The binder covered a stretch of β-sheet on beta-hydroxyacyl-ACP dehydratase from Verrucomicrobiota. Methionine, leucine and valine side chains made the middle of this surface hydrophobic, while charged and polar groups lined its rim. The 70-residue minibinder met it with two helices, two strands and several loops.

Target sequence: MDPVSLGLPHRDPFVFVDRVVDLQPGESARGEKVFSPDDPMFRGHFPGDPLVPGVILTEALAQMAGIAGGGDGRRFLLSAIRSMKFPSGARPEQLVDLQARRTGAMGGLWMFDVSARVGETVVAEGQVVLNEVTA

Starting binder: SVKMKQYAVTLEEAKEFLMDFAEVDKDFDKSIDIEAMTPNEVKDALIDLFGWDVEVDKNDTVYVTVADEN

In silico complex, binder last:
Amino acid sequence: MDPVSLGLPHRDPFVFVDRVVDLQPGESARGEKVFSPDDPMFRGHFPGDPLVPGVILTEALAQMAGIAGGGDGRRFLLSAIRSMKFPSGARPEQLVDLQARRTGAMGGLWMFDVSARVGETVVAEGQVVLNEVTA
Amino acid sequence: SVKMKQYAVTLEEAKEFLMDFAEVDKDFDKSIDIEAMTPNEVKDALIDLFGWDVEVDKNDTVYVTVADEN
Repeated sequence: MDPVSLGLPHRDPFVFVDRVVDLQPGESARGEKVFSPDDPMFRGHFPGDPLVPGVILTEALAQMAGIAGGGDGRRFLLSAIRSMKFPSGARPEQLVDLQARRTGAMGGLWMFDVSARVGETVVAEGQVVLNEVTA
Repeated sequence: SVKMKQYAVTLEEAKEFLMDFAEVDKDFDKSIDIEAMTPNEVKDALIDLFGWDVEVDKNDTVYVTVADEN
């Protein structure tokens, strides 16, 4: 399923979800990203040794969480990042599996347990809190 | 300037949010009894964990103020 069709407001060049493969609205989402080796960020991160920055993996997971909390033209602002760890790295051309599961909410603040994997290897995991933006 | 938004939640809702966090966070001190927290302890925990502007009123309503975009 296309992330834009599911209400993701982000557009090129700041979209880090290629495809949504499972969606339980208001509860969880799972999707995929393959980073292009031609992405300009790899010229600087790092020259001759391209590696997806941990902060970009975090943004990809926040976008997945926004799809999980999903909504019809609704937008979210990333409000907090908790306990984010990067036990391994992701590289261009690898399939990155992205997962977000809602673990709690209060008011318009939604907490998600998030993880990214290359195969079975965790490359990012932690919690993010999103805030629903007033139109 | 960043616009701000405030959520008003019950003390029970705030405690439930903290308990949900504690369940998934492997570094959370499990000896902490969130159910037994005073309103000021809930306020301080939310500030410490998430960095939000938090206040509690006389009726134990918890107010969380966060950034909101135009």

The structures and the direction of every change in binding were computed, and none was checked by experiment. Each round mutated the reference, meaning the best design so far, and was judged against it. Mutations were carried forward only when they produced a new reference.

## Round 1: Phe17 to Val, Leu46 to Thr

The binder's Phe17, on helix 1, lay across target Gly104, Ala105, Met106, Met111 and Val129, while Leu46 reached the same Met106 from helix 2. Changing them to Val and Thr was predicted to impair binding severely. No reliable bound arrangement emerged, perhaps because both shorter side chains withdrew nonpolar surface from one patch.

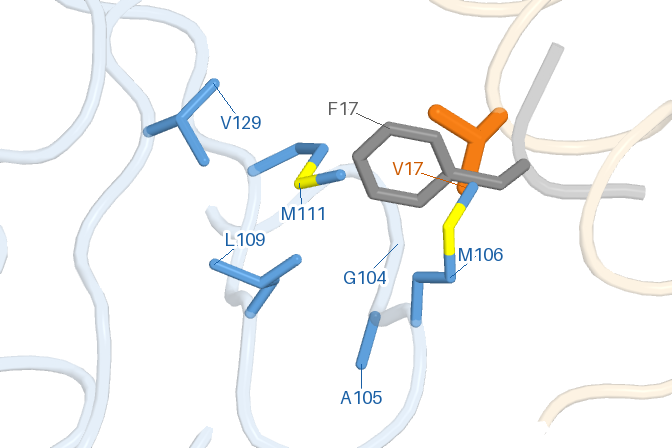
Binder Phe17 to Val, with the old side chain gray, the new one orange, and target residues including Met106, Met111 and Val129 blue. Here and below, any dashes link polar atoms that lie close in one sampled model; a bond that most other predictions lack is treated as absent in the text.

## Round 2: Leu49 to His, Val64 to Thr

Leu49, on helix 2, hydrogen-bonded through its backbone to target Arg82, and Val64, on strand 3, rested against target Leu109. With His and Thr in their places, binding was predicted to be impaired. Both contacts survived, so they did not explain the result, although partly burying more polar side chains may have carried a cost.

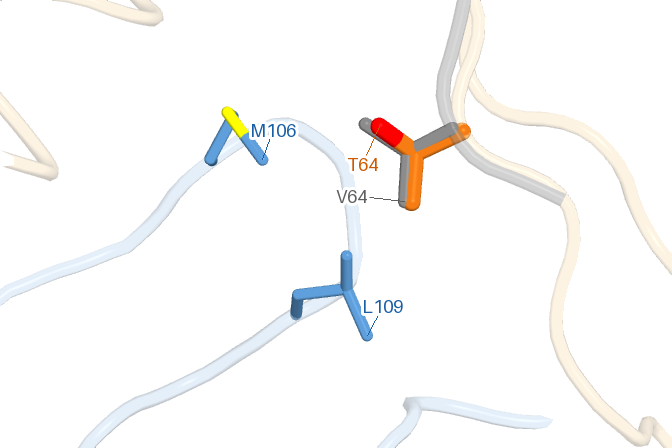
Binder Val64 to Thr beside target Met106 and Leu109.

## Round 3: Val2 to Ile, Ala67 to Pro

Val2 sat in a loop without lasting target contact, whereas the backbone of Ala67, on strand 3, hydrogen-bonded to target Asn131. The pair of mutations was predicted to improve binding, and this design became the reference.

Ile2 likewise found no steady partner and Pro67 kept the bond, while the binder's Tyr7 lost its packing against Asn131. The contacts thus offered no clear reason for the gain. Proline restricts backbone rotation and may have held the strand in its bound shape, but its effect was not separated from that of Ile2.

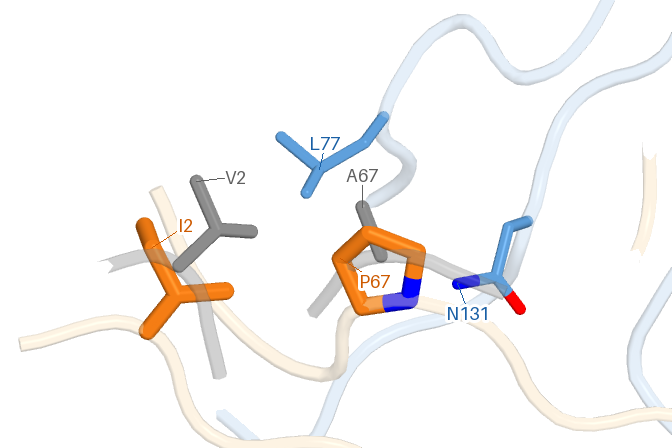
Binder Ala67 to Pro and Val2 to Ile, with target Leu77 and Asn131.

## Round 4: Phe17 to Leu, Asp68 to Leu

Phe17 covered the target's hydrophobic center, and Asp68, in the binder's tail, hydrogen-bonded to both the backbone and side chain of target Thr134. Leucine at both positions was predicted to impair binding greatly. The complex could not be modelled with confidence, but leucine lacks both the breadth of the ring and the polar groups of aspartate.

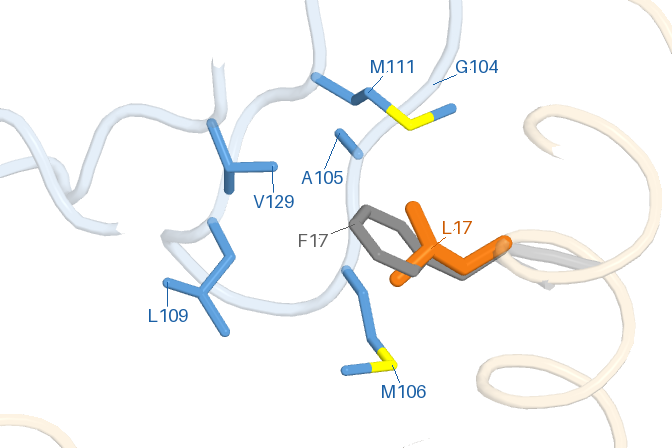
Binder Phe17 to Leu among target Met106, Leu109, Met111 and Val129.

## Round 5: Asp25 to Asn, Phe50 to Leu

The loop residue Asp25 hydrogen-bonded to target Ser83, and Phe50, on helix 2, nestled against target Ala80, Arg82 and Val129. The prediction was for sharply impaired binding, with no dependable placement of the binder. Removing a negative charge near a basic rim could have contributed, as could shrinking the aromatic side chain.

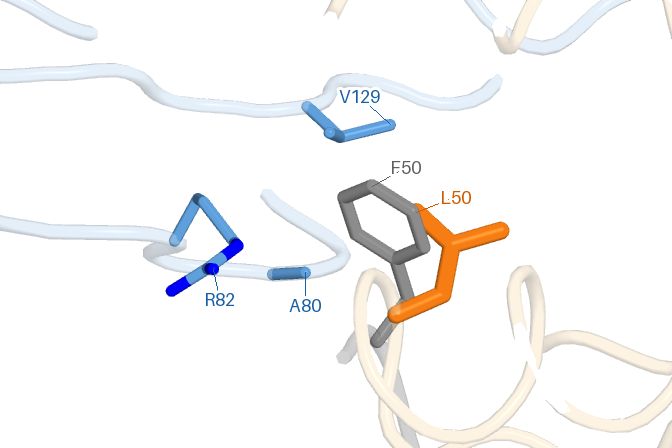
Binder Phe50 to Leu with target Ala80, Arg82 and Val129.

## Round 6: Tyr7 to Phe, Phe17 to Leu

Tyr7, on strand 1, lay along target Gly107, Gly108 and Leu109 and hydrogen-bonded to Asn131 and the backbone of Glu132. Phe17 spanned the central patch as far as target Val129. Together the mutations were predicted to impair binding heavily.

Phe7, lacking the hydroxyl, lost those bonds along with the Gly107 contact, and Leu17 fell short of Val129. The binder's Lys5 and Leu46 also released target Glu132 and Met106, respectively. New tail contacts with target Val133 apparently could not make up for these losses.

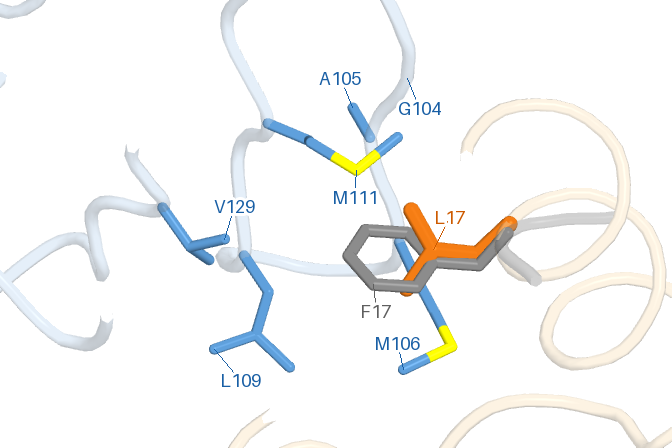
Binder Phe17 to Leu over target Gly104, Ala105, Met106, Met111 and Val129.

## Round 7: Phe17 to Leu, Asp68 to Glu

Leucine again replaced the ring over target Met106 and Met111, while Asp68, the partner of target Thr134, was lengthened to Glu. A large impairment of binding was predicted, and the binder's position was uncertain. Keeping the tail's charge was not enough, which cast suspicion on Leu17, though glutamate's extra reach might also have mattered.

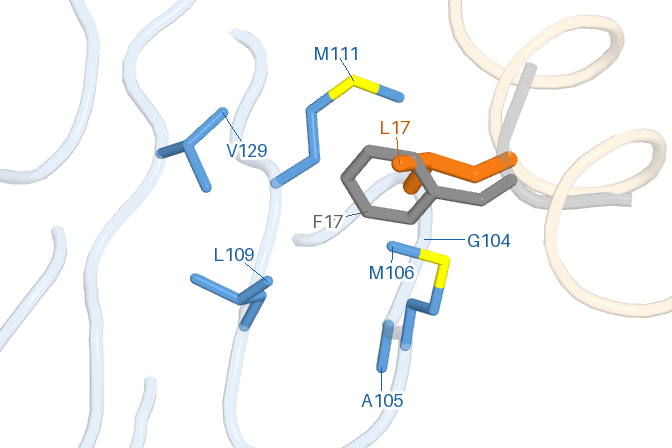
Binder Phe17 to Leu near target Met106, Met111 and Val129.

## Round 8: Phe21 to Glu, Phe50 to Val

Both binder rings touched target Arg82, with Phe21 on helix 1 also meeting Met111, and Phe50 meeting Ala80 and Val129. Their replacement was predicted to impair binding drastically. No trustworthy complex resulted. Glutamate probably brought charge too near the nonpolar patch, and valine may have left a cavity.

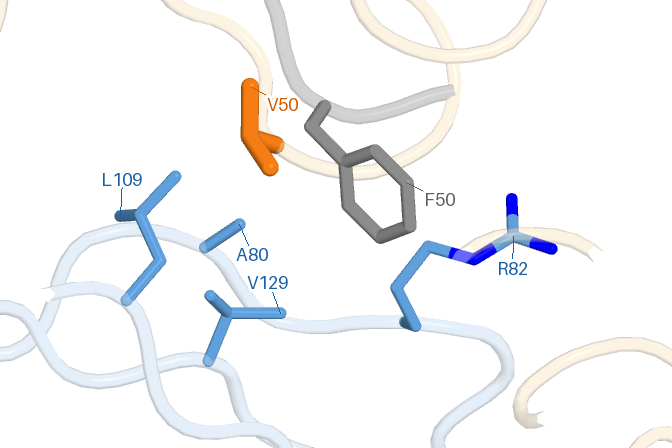
Binder Phe50 to Val with target Ala80, Arg82, Leu109 and Val129.

## Round 9: Phe17 to Ile, Val24 to His

Along helix 1, Phe17 occupied the hydrophobic center and Val24 leaned on target Thr103 and Gln127. Binding was predicted to be strongly impaired by Ile and His. The model was too uncertain to read contacts from, but isoleucine may have underfilled one site while histidine crowded the other.

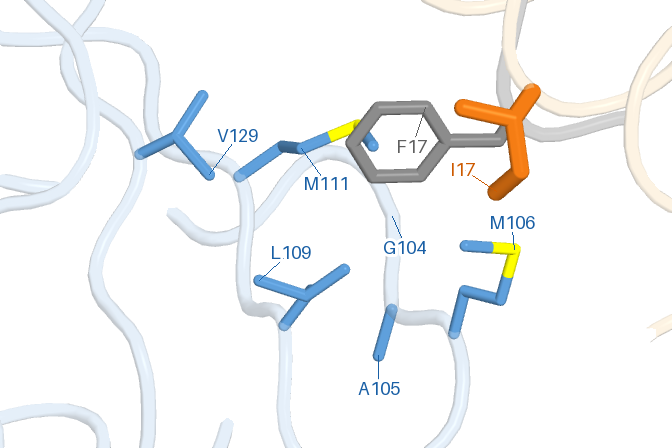
Binder Phe17 to Ile beside target Ala105, Met106, Met111 and Val129.

## Round 10: Tyr7 to Glu, Val66 to Tyr

Tyr7 covered target Gly107 through Leu109 and bonded to Asn131 and Glu132, while Val66, on strand 3, touched Asn131. These mutations were predicted to impair binding.

Glu7 contacted Gly107 and hydrogen-bonded to the backbone of Gly108, and Tyr66 reached Leu109 as well as Asn131. However, Tyr7's bonds were gone, and the binder's Lys5 and Asp20 let go of target Glu132 and Thr103. A tyrosine on strand 3 seemingly could not stand in for the original.

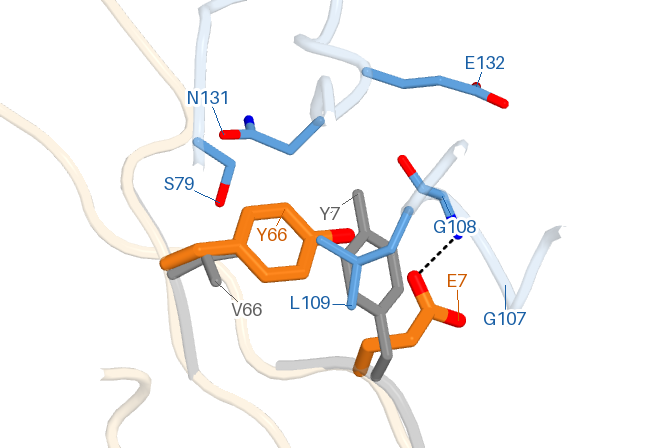
Binder Tyr7 to Glu and Val66 to Tyr with target Gly107, Gly108, Leu109, Asn131 and Glu132.

## Round 11: Phe17 to Glu, Asp68 to Tyr

Phe17 had sat against the target's two methionines, and Asp68 had held target Thr134. Substituting Glu and Tyr was predicted to impair binding severely, leaving no credible bound structure. Burying a carboxylate against nonpolar residues is costly, and that may have compounded any disruption at the tail.

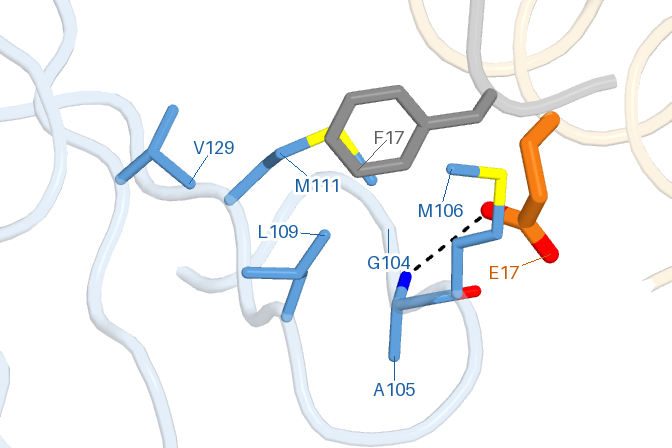
Binder Phe17 to Glu facing target Met106, Met111 and Val129.

## Round 12: Ala14 to Tyr, Asp68 to Leu

Ala14, on helix 1, only grazed target Met106, while Asp68 bonded to target Thr134. This combination was predicted to impair binding by a wide margin, and the interface could not be resolved. Tyrosine may have been too bulky for alanine's space, and leucine's side chain could offer no hydrogen bond.

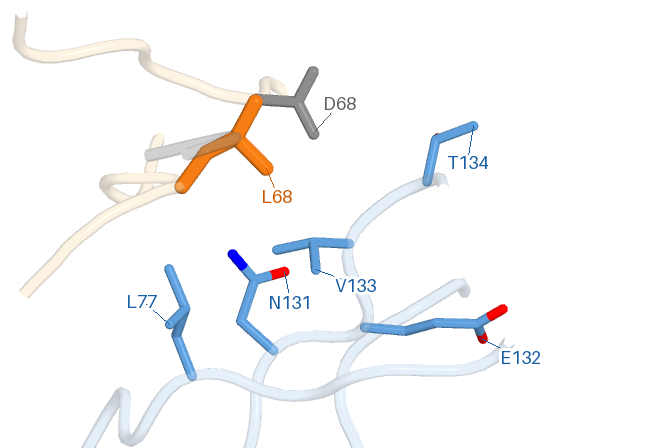
Binder Asp68 to Leu near target Leu77, Val133 and Thr134.

## Round 13: Lys5 to Glu, Phe17 to Leu

Lys5, on strand 1, hydrogen-bonded to the backbone of target Glu132, and Phe17 filled the central patch. Greatly impaired binding was predicted for the double mutant, which had no well-defined position on the target. Repulsion between Glu5 and Glu132 may have added to the loss of the ring.

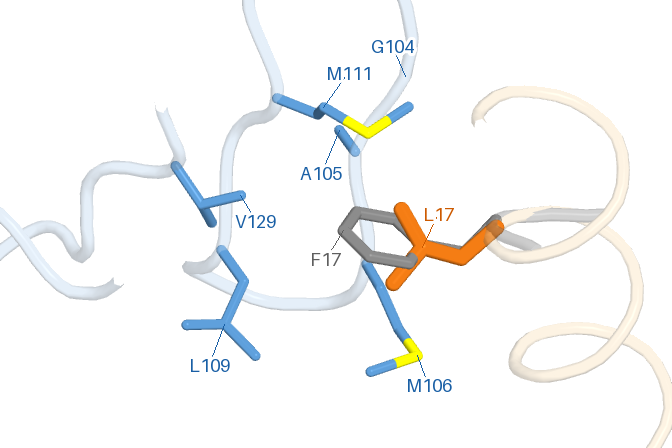
Binder Phe17 to Leu with target Gly104, Met106, Met111 and Val129.

## Round 14: Asp27 to Glu, Phe50 to Met

The loop residue Asp27 formed a salt bridge with target Lys85, and Phe50 contacted target Ala80, Arg82 and Val129. The changes were predicted to impair binding sharply.

Glu27 kept the bridge, but Met50 lost Ala80, and the binder's Phe17 slipped off target Gly104. Its Lys5 and Tyr7 did regain contacts with target Thr134 and Asn131. Flexible methionine probably filled the site less well than a flat ring, although Glu27 could not be excluded as a cause.

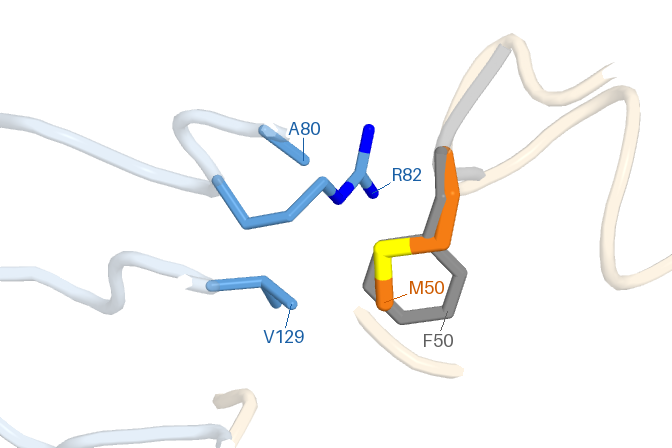
Binder Phe50 to Met beside target Ala80, Arg82 and Val129.

## Round 15: Asp68 to Lys, Glu69 to Leu

In the tail, Asp68 bonded to target Thr134 and Glu69 brushed target Leu77 and Val133. Replacing both acids was predicted to impair binding. Leu69 settled against Leu77, but Lys68 merely skimmed Val133, and the binder's Lys5 lost its bond to target Glu132. The added packing seemed a poor trade for the hydrogen bonds.

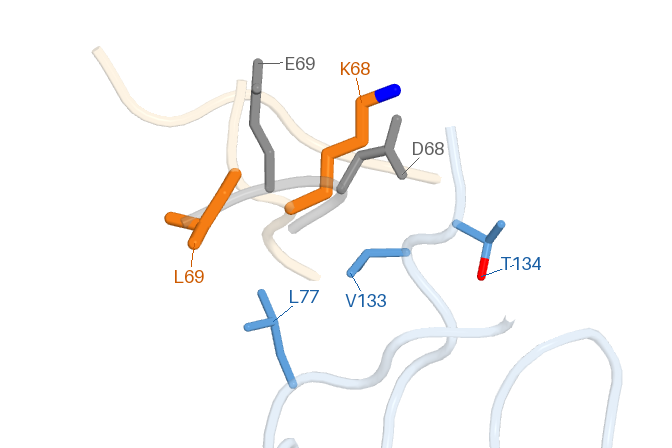
Binder Asp68 to Lys and Glu69 to Leu with target Leu77, Val133 and Thr134.

## Round 16: Val9 to Leu, Glu69 to Arg

Val9, on strand 1, touched target Met106, while Glu69 had only glancing contact with target Leu77 and Val133. Predicted binding was essentially unchanged, so the reference stayed. Leu9 still met Met106, and Arg69 lightly brushed Val133 and Thr134. A conservative swap and a peripheral charge reversal were apparently tolerated together.

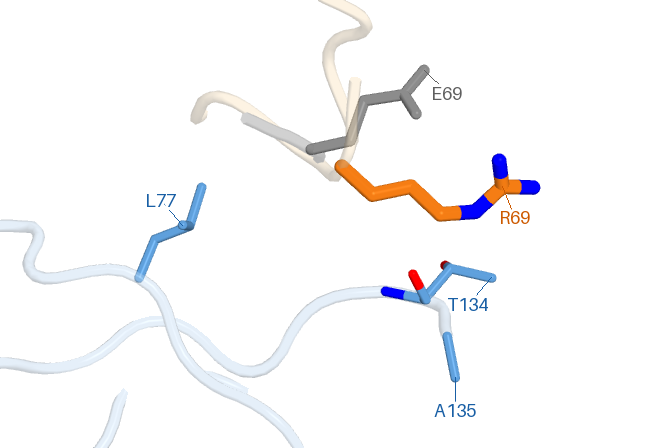
Binder Glu69 to Arg near target Leu77, Thr134 and Ala135.

## Round 17: Glu16 to Gln, Phe21 to Leu

On helix 1, Glu16 had no persistent target partner, and Phe21 lay against target Arg82 and Met111. These mutations were predicted to improve binding, giving a new reference.

Gln16 remained without a partner, and Leu21 preserved the ring's contacts. Nearby, the binder's Asp25 gained a salt bridge to Arg82, Leu49 closed against that arginine, and Val24 reached target Asp113. The smaller leucine may have let its neighbors settle closer, though removing the charge at position 16 could also have helped.

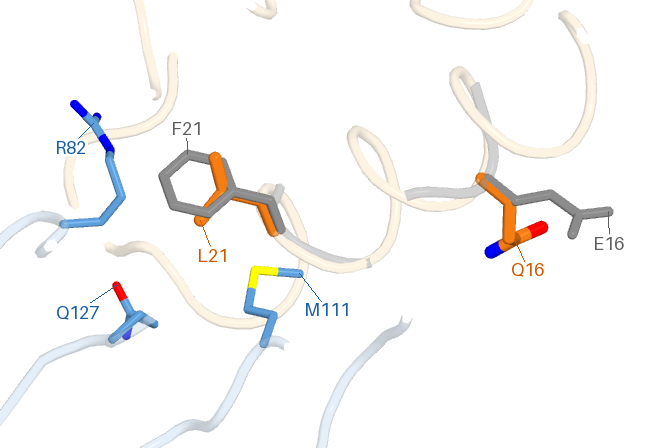
Binder Phe21 to Leu and Glu16 to Gln, with target Arg82, Met111 and Gln127.

## The resulting design

The best design came from round 17 and carried Val2 to Ile, Glu16 to Gln, Phe21 to Leu and Ala67 to Pro. Together these were predicted to improve binding greatly over the start.

Final binder: SIKMKQYAVTLEEAKQFLMDLAEVDKDFDKSIDIEAMTPNEVKDALIDLFGWDVEVDKNDTVYVTVPDEN

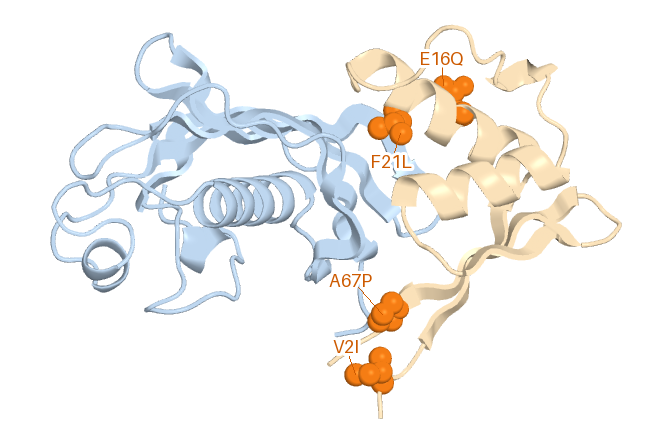
The whole final complex, with the target pale blue, the binder pale orange and the side chains that differ from the start as orange spheres.

## What this target wanted

The predictions favored aromatic rings at binder positions 17 and 50, covering the target's hydrophobic center from Met106 and Met111 across Val129 to Ala80. Every design that replaced either ring fared far worse, even with another hydrophobic residue, although each also carried a second mutation. Position 21 accommodated the smaller leucine, and position 9 took valine or leucine.

Around the rim, the favored designs kept binder Tyr7 for target Asn131 and Glu132, Lys5 for the Glu132 backbone, and Asp68 for Thr134. Acids at binder positions 25 and 27 faced target Arg82 and Lys85, and proline fitted position 67. The predictions argued against shrinking the central rings, putting polar groups at nonpolar contacts such as positions 46 and 64, and trading the rim's hydrogen bonds for extra packing.